# Fitting an antibody to a phage tail assembly chaperone

This site poses a mixed chemical problem. Its helices set nonpolar side chains beside charged ones, while a glycine-rich loop and an acidic tail offer exposed backbone. A binder must cover that surface without stranding polar groups away from water.

The target is phage tail assembly chaperone protein, E, or 41 or 14, from the FCB group, possibly a single domain: MDYTLIVPVQKVGGEKIETVTVKESYTGRDTKAIGNSGGEGSAMIALVVAATGLSENTVLNMDARDVRKIVGIAKNFLADGEA

The starting antibody Fv: VH: QVQLVQSGAEVKKPGASVKVSCKAFGYTFLSYRIHWVRQAPGQGLEWVGWISPYYGVTNYAQKFQGRVTMTRDTSISTAYMELSRLRSDDTAVYYCARVRMFYSRANIWGQGTMVTVSS VL: DIQMTQSPSSVSASVGDRVTIACRASESIFNDVNWYQQRPGKAPQLLIYAAKNLKSGVPSRFSGSGSGTDFTLTINSLQPEDFATYYCQQDLIGTSTFGGGTKLEIK

Folding the sequences together gives this model.
């Protein structure tokens, strides 16, 4: 699923990123990386990294509103959210 | 069996504070947020905020900023919501609910605590 | 804050009827909407999560649809136990808000 950033993010010395793809299939490796994060903030960043394939540094430079929306898209593909 | 058990009904005067407790049973308390939702008589549901018990991080609805404090005691698996400077329109049933990180949907609710504010 | 506008505020219907309840978000929330049923004097009960997923144990006459800003709860062939109040809830991370509720009454 494609998501257009509210605020484009730029890599150091690299291209401006205006649109990200949020993947819909996740592996046990992705789940482990998210679950092993210390605290909620780190888990949120790990989820966005897993979802977009962008580096952690790039994700840390995103507008917080974009991080929130990407989490909103990605979280419902991971596990049963019923609990 | 997973359940949340809340403290009993309270009657308060305007200007006072109330502290409602929510004790968790049957699951790992540190692993889930506790959301607080209230409902005035004959009215809809209103989200008050949440607490994450691990580090005690909170998030409050803007309407309640400055009047609500959410805390927890991890040794007894209990969350608390304190609302200060009460007024008559704070009269409501206050629910706690267990919620998984990243979500606001709740499958497990406390029984509710009636708080009545009257002069 | 994200506003959730729910309509109608009440509906009167008969057993066997089909009822549709609408909820609109003030900005896109993707599929991050949940639906609850509440009987008088009881805590709300989750019916549907992430717009269209039925919670286990909920009868198949309940269904949810929509994405983005416009969401719908449908109850096919109403049963006597379905007369209650229904709420939508936005589930985007950071905050939460409920719709104003829809009271479903027997005609």
């Amino acid at each position: 699923m494609d998501y257009t950033l509210i605020v484009p993010v730029q890599k150091v010395g690299g291209e401006k990123i205006e649109t990200v793809t949020v993947k819909e299939s996740y592996t046990g490796r992705d789940t482990k990386a998210i679950g092993n994060s210390g605290g909620e903030g780190s888990a949120m960043i790990a989820l966005v990294v897993a979802a977009t394939g962008l580096s952690e540094n790039t994700v840390l430079n995103m507008d917080a509103r974009d991080v929130r929306k990407i989490v909103g898209i990605a979280k419902n593909f991971l596990a049963d959210g019923e609990a | 069996q997973v359940q949340l058990v809340q403290s009993g009904a309270e009657v308060k005067k305007p200007g006072a504070s109330v502290k409602v407790s929510c004790k968790a049973f049957g699951y790992t308390f540190l692993s889930y947020r506790i959301h607080w939702v209230r409902q005035a008589p004959g009215q809809g549901l209103e989200w008050v905020g949440w607490i994450s018990p691990y580090y005690g991080v909170t998030n409050y609805a803007q309407k309640f900023q400055g009047r609500v404090t959410m805390t927890r005691d991890t040794s007894i698996s209990t969350a608390y919501m304190e609302l200060s400077r009460l007024r008559s329109d704070d009269t409501a049933v206050y629910y706690c609910a267990r919620v998984r990180m990243f979500y606001s949907r709740a499958n497990i609710w406390g029984q509710g605590t009636m708080v009545t504010v009257s002069s | 804050d994200i506003q959730m506008t729910q309509s109608p505020s009440s509906v009167s219907a008969s057993v066997g009827d089909r009822v549709t309840i609408a909820c609109r978000a003030s900005e896109s929330i993707f599929n991050d909407v949940n639906w609850y049923q509440q009987r008088p004097g009881k805590a709300p009960q989750l019916l549907i999560y992430a717009a269209k997923n039925l919670k286990s144990g909920v009868p198949s006459r309940f269904s949810g649809s929509g994405s983005g800003t416009d969401f719908t709860l449908t109850i096919n062939s109403l049963q006597p136990e379905d007369f209650a109040t229904y709420y939508c809830q936005q589930d985007l991370i950071g905050t939460s808000t409920f719709g104003g509720g829809t009271k479903l009454e027997i005609k």

All structures and outcomes here are computed predictions, with no experiment behind them. Numbering is sequential along each chain. Binder residues are marked heavy or light, and all others belong to the target.

## Candidate 1

The changes are heavy R100W and M101N with light Y49L and I93L. In order, the old residues touch target A83, E40/A43, G81/E82 and R68/V71.

This variant is predicted to lose much of the starting affinity and is dropped. No reliable pose emerges, so the loss cannot be traced to one change.

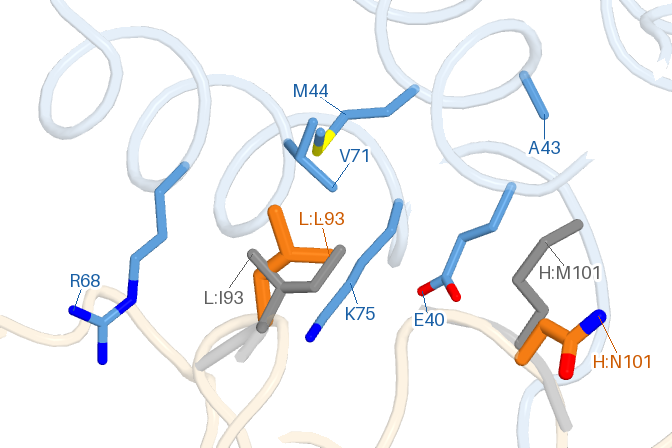
Light I93L and heavy M101N, overlaid on the earlier pose near target E40, A43, R68 and V71, with old side chains gray, new ones orange and target residues blue. Here and below, any dashes link polar atoms that lie close in one sampled model; the text follows the consensus of the predictions, so the two can differ.

## Candidate 2

Heavy Y103F and N107S join light D32N. The tyrosine hydrogen-bonds to target K75's backbone, the asparagine grazes E82, and the aspartate touches G72 and bonds to N76.

Against the starting design, predicted binding favors the variant, which becomes the working design. Heavy F103 still rests on K75, heavy S107 bonds to E82's backbone, and light N32 adds a bond to G72's backbone. An amide can donate hydrogen bonds where a carboxylate cannot, which may help offset the lost salt bridge between light D91 and K75.

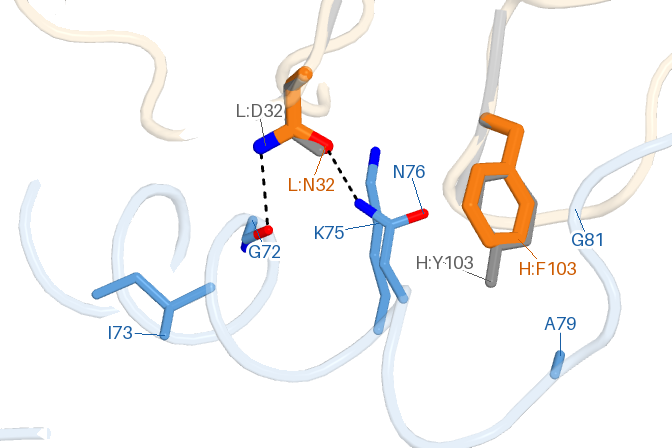
Light D32N and heavy Y103F near target G72, K75 and N76.

## Candidate 3

Light S56R and I93W alter a backbone partner of target E82 and a side chain lying against M44, R68 and V71.

With these changes, the binder is expected to bind about as before, and neither is kept. The old contacts persist, and light W93 adds a backbone bond to R68. The E82 bond uses the binder's backbone, probably explaining its indifference to the side chain.

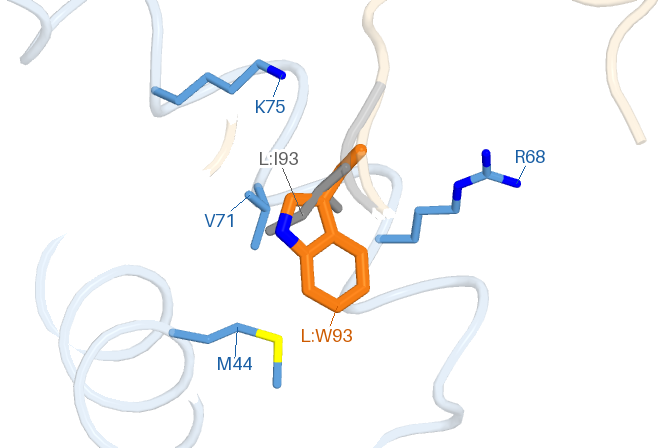
Light I93W near target M44, R68 and V71.

## Candidate 4

Heavy S107L comes with light N32E and L92P. The serine bonds to target E82, the asparagine bonds to G72 and N76, and the leucine skims the helix around G72.

The model says these changes greatly weaken the interface, so they are discarded. No dependable pose remains. Lost hydrogen-bond donors or proline's backbone constraint could be responsible.

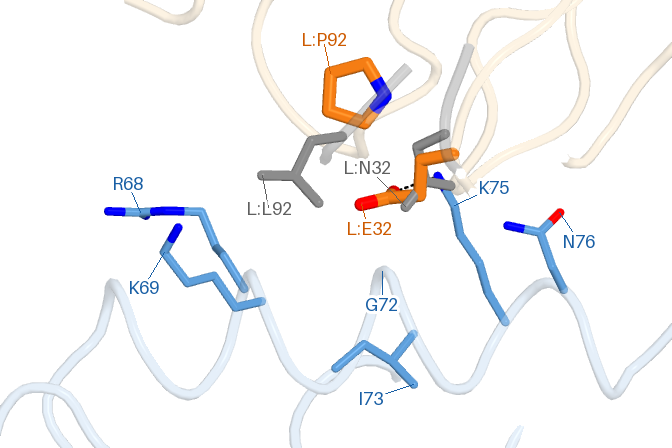
Light N32E and L92P near target G72, K75 and N76.

## Candidate 5

Heavy S107T and light Y49F modify a serine bonded to target E82's backbone and a ring covering G81 and E82.

The variant roughly keeps its predicted affinity, and the working design stands. Heavy T107 loses the bond while others form nearby. Light F49 packs as tyrosine does, suggesting that the hydroxyl is dispensable.

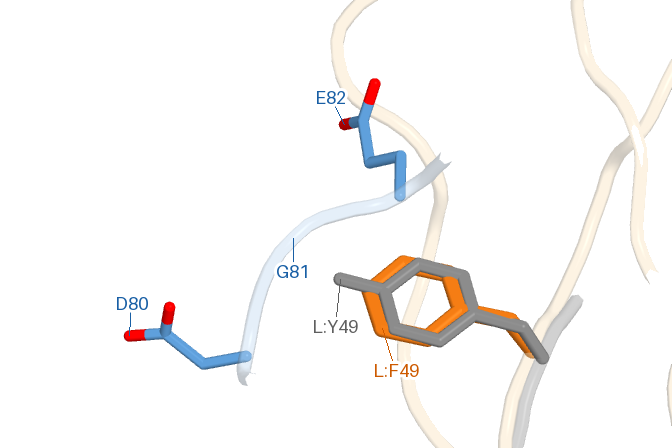
Light Y49F near target D80, G81 and E82.

## Candidate 6

Heavy F102D and R105Q replace a ring nestled among target A43, M44, L47 and V71, and an arginine bonded to N76 and G81.

Modelled binding gives the working design a large advantage, and the variant cannot be placed reliably. Burying a carboxylate among nonpolar residues is probably costly, though losing the arginine may contribute.

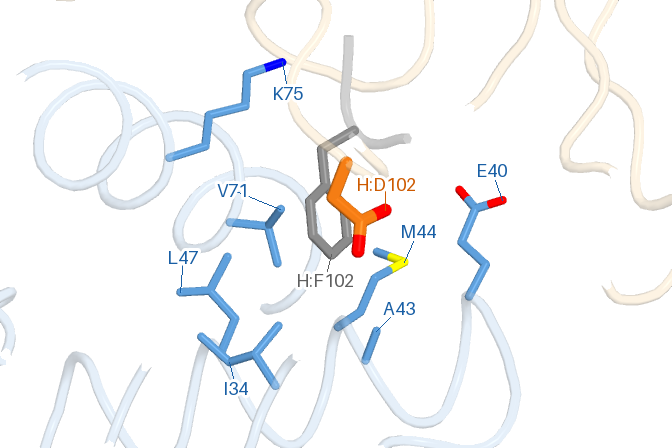
Heavy F102D near target A43, M44, L47 and V71.

## Candidate 7

Heavy Y54K changes a residue without a stable target contact, and light I93V shortens one touching M44, R68 and V71.

The binder is now predicted to bind more readily, and both changes carry forward. Light V93 retains M44 and V71, heavy K54 finds no steady partner, and heavy F102 gains I34 and K75. The ring may be settling more snugly, but neither change is isolated.

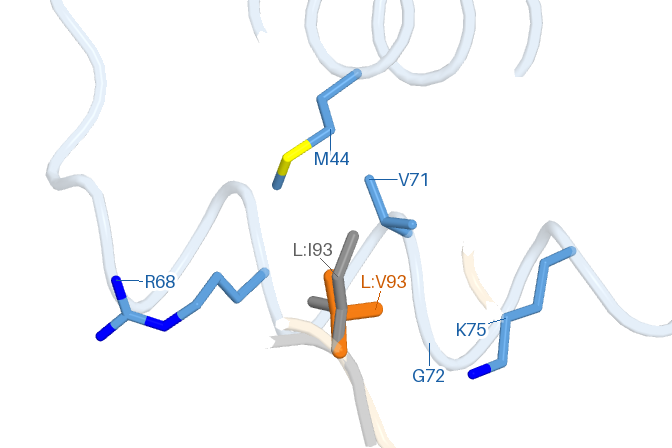
Light I93V near target M44, R68 and V71.

## Candidate 8

Heavy R100K accompanies light N32S and V93I. The old residues contact target D80/A83, G72/N76 and M44/V71, respectively.

The model finds a weaker interface, and the set is dropped. Lysine and serine preserve the polar bonds, but light I93 packs only against R68, and heavy F102 loses its packing with I34 and K75. Poorer nonpolar fit is a plausible cause.

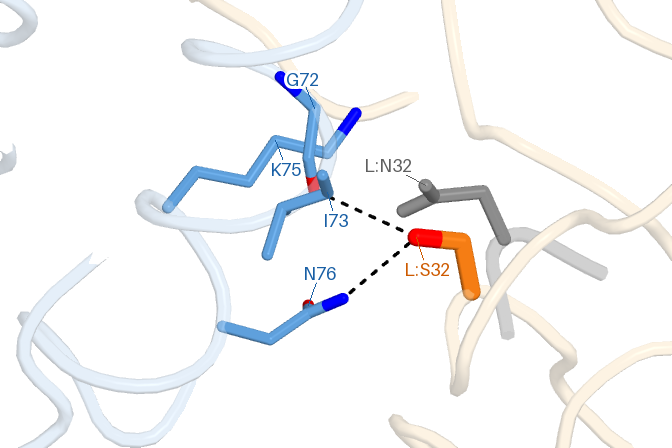
Light N32S near target G72 and N76.

## Candidate 9

The changes are heavy Y55W and V57E with light G94L. Of the old residues, only the tyrosine consistently touches the target, at G38 and G39.

This variant gains predicted affinity and becomes the working design. Heavy W55 extends to E40, and light L94 covers M44 and R68. Heavy E57 lies against G39 and E40 and bonds to the latter's backbone. The added contact seems to outweigh bringing two acids together.

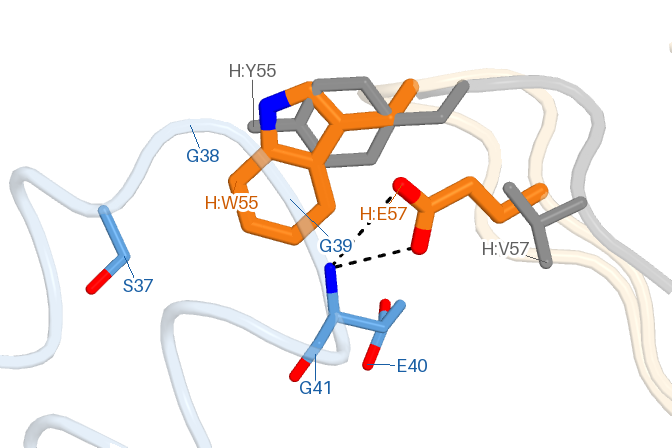
Heavy Y55W and V57E near target G38, G39 and E40.

## Candidate 10

Heavy E57D shortens the acid beside target G39 and E40, and light Y49F trims the ring on G81 and E82.

Predicted binding is about tied, so the working design stays. Heavy D57 keeps the backbone bond without the close like-charge approach, but gives up G39. These effects may cancel. Light F49 keeps both contacts.

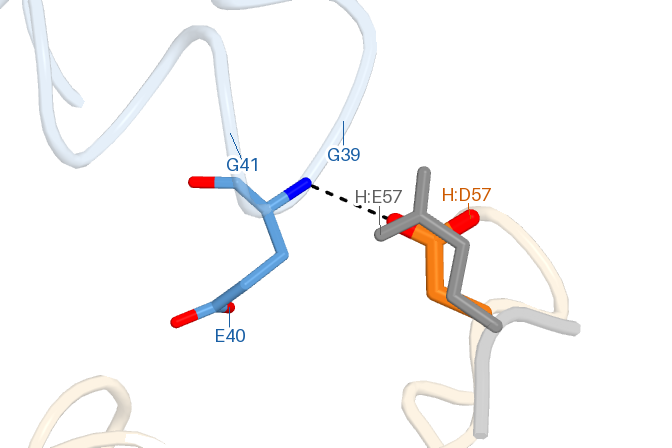
Heavy E57D near target G39 and E40.

## Candidate 11

Heavy M101I and A106L join light T95D. The methionine touches target E40 and A43, while the other two lack steady partners.

The binder is now expected to bind less readily, and nothing is kept. Heavy I101 loses A43, and neighboring residues lose contacts with A79, G81 and A83 despite new salt bridges to the tail. Heavy L106 and light D95 stay off the target, so any effect of theirs is probably indirect.

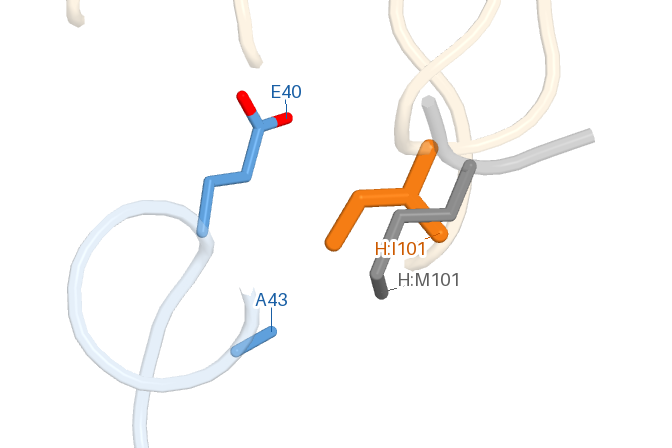
Heavy M101I near target E40 and A43.

## Candidate 12

Heavy R33K comes with light E27Y, Y49L and L92F. In order, the old residues form salt bridges with target E40 and K69, cover G81/E82, and make a backbone bond to K75.

The model leaves interface strength about level, and the set is not adopted. Heavy K33 keeps its bridge, light Y27 leans on K69, light L49 shifts to A83, and light F92 adds R68, K69 and G72. New packing may compensate for the lost K69 bridge.

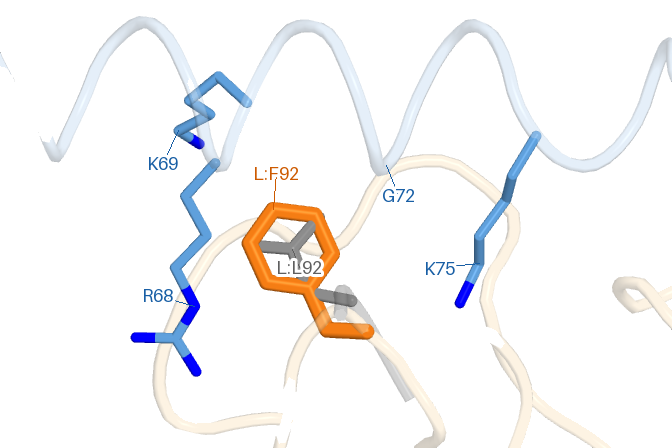
Light L92F near target R68, K69, G72 and K75.

## Candidate 13

Light N31Y and V93Q replace a hydrogen-bond partner of target N76 and a valine against M44, R68 and V71.

The variant loses predicted affinity and is set aside. Light Y31 still touches N76 and bonds to I73's backbone, but light Q93 disengages. A polar amide probably suits the M44/V71 patch poorly.

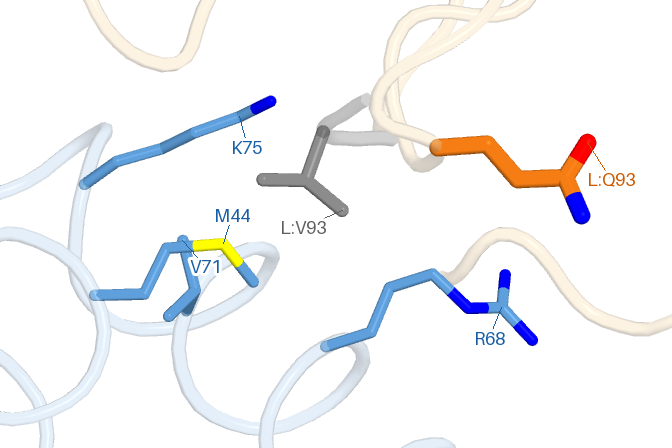
Light V93Q near target M44, R68 and V71.

## Candidate 14

Heavy M101I and S104G accompany light K52N. Only the methionine has stable contacts, with target E40 and A43.

Against the working design, computed binding is roughly a tie, and nothing carries forward. Heavy I101 again touches only E40, suggesting that losing A43 does not alone explain candidate 11.

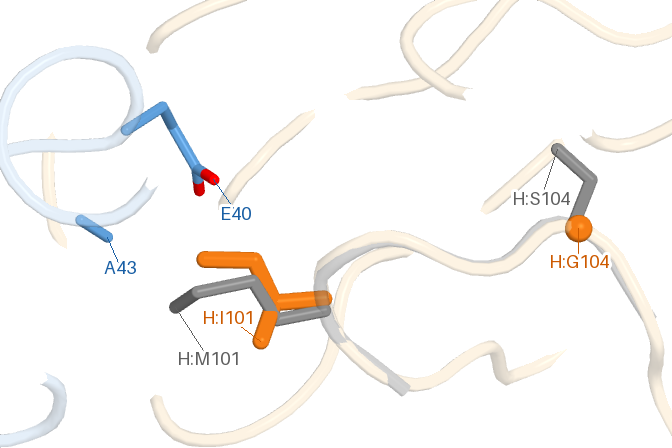
Heavy M101I and S104G near target E40 and A43.

## Candidate 15

Heavy E57Y joins light S28W and F30G. The glutamate contacts target G39 and E40, the serine's backbone bonds to K69, and the phenylalanine covers M1, Y3, K69 and I73.

This binder is predicted to bind less readily and is dropped. Heavy Y57 loses the E40 bond, and light G30 holds none of the ring's contacts. Light W28 reaches K69 and I73, apparently too little compensation.

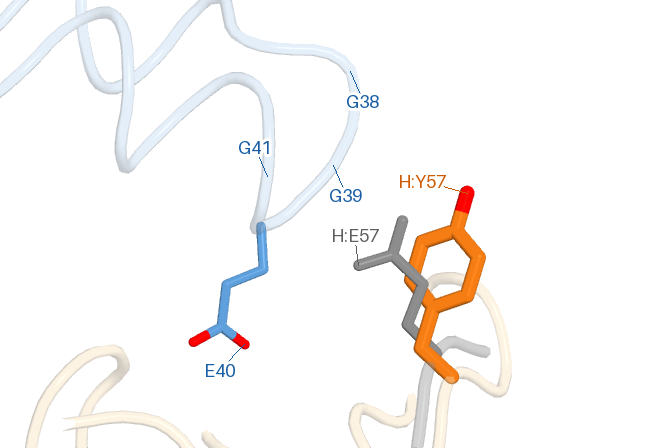
Heavy E57Y near target G39 and E40.

## Candidate 16

Heavy E57Y comes with light F30D and L94V. The old residues contact target G39/E40, M1/Y3/K69/I73 and M44/R68, respectively.

The model says the interface weakens sharply, so the working design stands. Heavy Y57 touches E40 without bonding, light D30 only brushes M1 and I73, and light V94 loses contact. Giving up two packing patches together likely explains much of the drop.

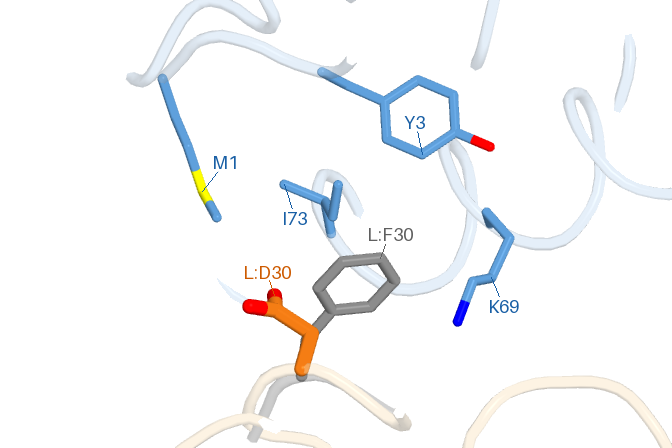
Light F30D near target M1, Y3, K69 and I73.

## Candidate 17

Heavy K54Y and R105Y accompany light Y49R. The lysine grazes target G35, the arginine bonds to N76 and G81, and the tyrosine covers G81 and E82.

The variant loses modelled affinity and is not kept. Heavy Y54 has no steady contact, heavy Y105 makes neither bond, and light R49 trades its packing for a bond to D80's backbone. A looser hold on the tail is the likely cost.

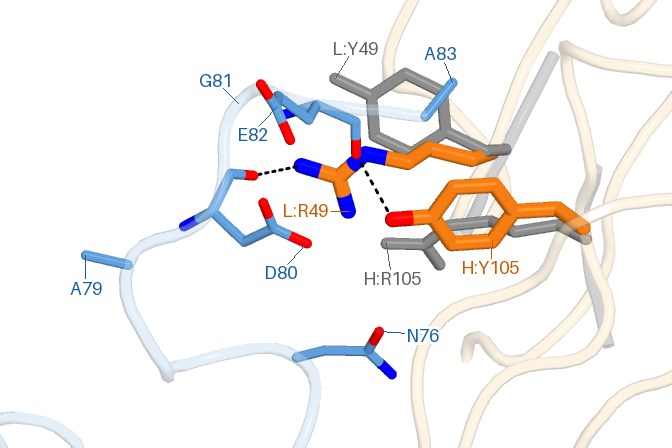
Heavy R105Y and light Y49R near target N76, D80, G81 and E82.

## Candidate 18

Heavy L30T and V99S join light L92G and T95D. Only light L92 has a steady contact, a backbone bond to target K75.

Predicted binding favors the variant over the working design, and all four changes are kept. None of the new residues does more than graze the target. Heavy R98, F103 and R105 gain contacts with A83, N76 and E82, respectively, while light F30 and V93 lose some packing. The loops may have shifted, but the contacts do not clearly explain the gain.

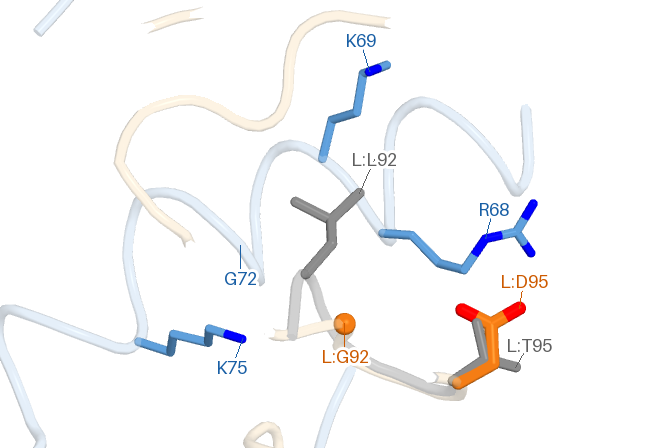
Light L92G and T95D near target R68, K69, G72 and K75.

## The resulting design

Candidate 18 is the overall best and is predicted to bind far better than the start. It accumulates the changes from candidates 2, 7, 9 and 18.

Final sequence: VH: QVQLVQSGAEVKKPGASVKVSCKAFGYTFTSYRIHWVRQAPGQGLEWVGWISPKWGETNYAQKFQGRVTMTRDTSISTAYMELSRLRSDDTAVYYCARSRMFFSRASIWGQGTMVTVSS VL: DIQMTQSPSSVSASVGDRVTIACRASESIFNNVNWYQQRPGKAPQLLIYAAKNLKSGVPSRFSGSGSGTDFTLTINSLQPEDFATYYCQQDGVLDSTFGGGTKLEIK

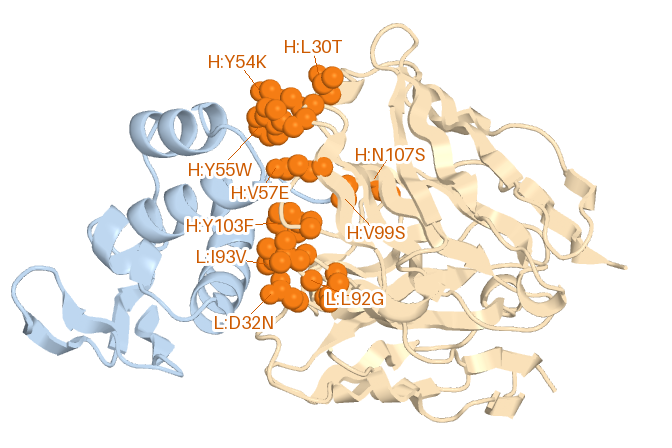
The final complex, with the target pale blue, the binder pale orange and side chains that differ from the start as orange spheres.

## What this target wants

The predictions favor a nonpolar center. Heavy F102 sits among target I34, A43, M44, L47 and V71, with heavy F103 against K75. Hydrophobic light V93 and L94 cover M44, and a ring at light 30 covers M1 and I73.

Around that center, they favor a positive residue at heavy 33 for E40, with a large aromatic at heavy 55 and a hydrogen-bonding acid at heavy 57 along the glycine-rich loop. Amides at light 31 and 32 meet N76, while arginine at heavy 105 and a ring at light 49 hold the tail.

Variants fare worse in the model when they carry acids at heavy 102 or light 30, glutamine at light 93, glycine at light 30, or a replacement for heavy R105. These changes all come in combinations, so each preference remains an inference.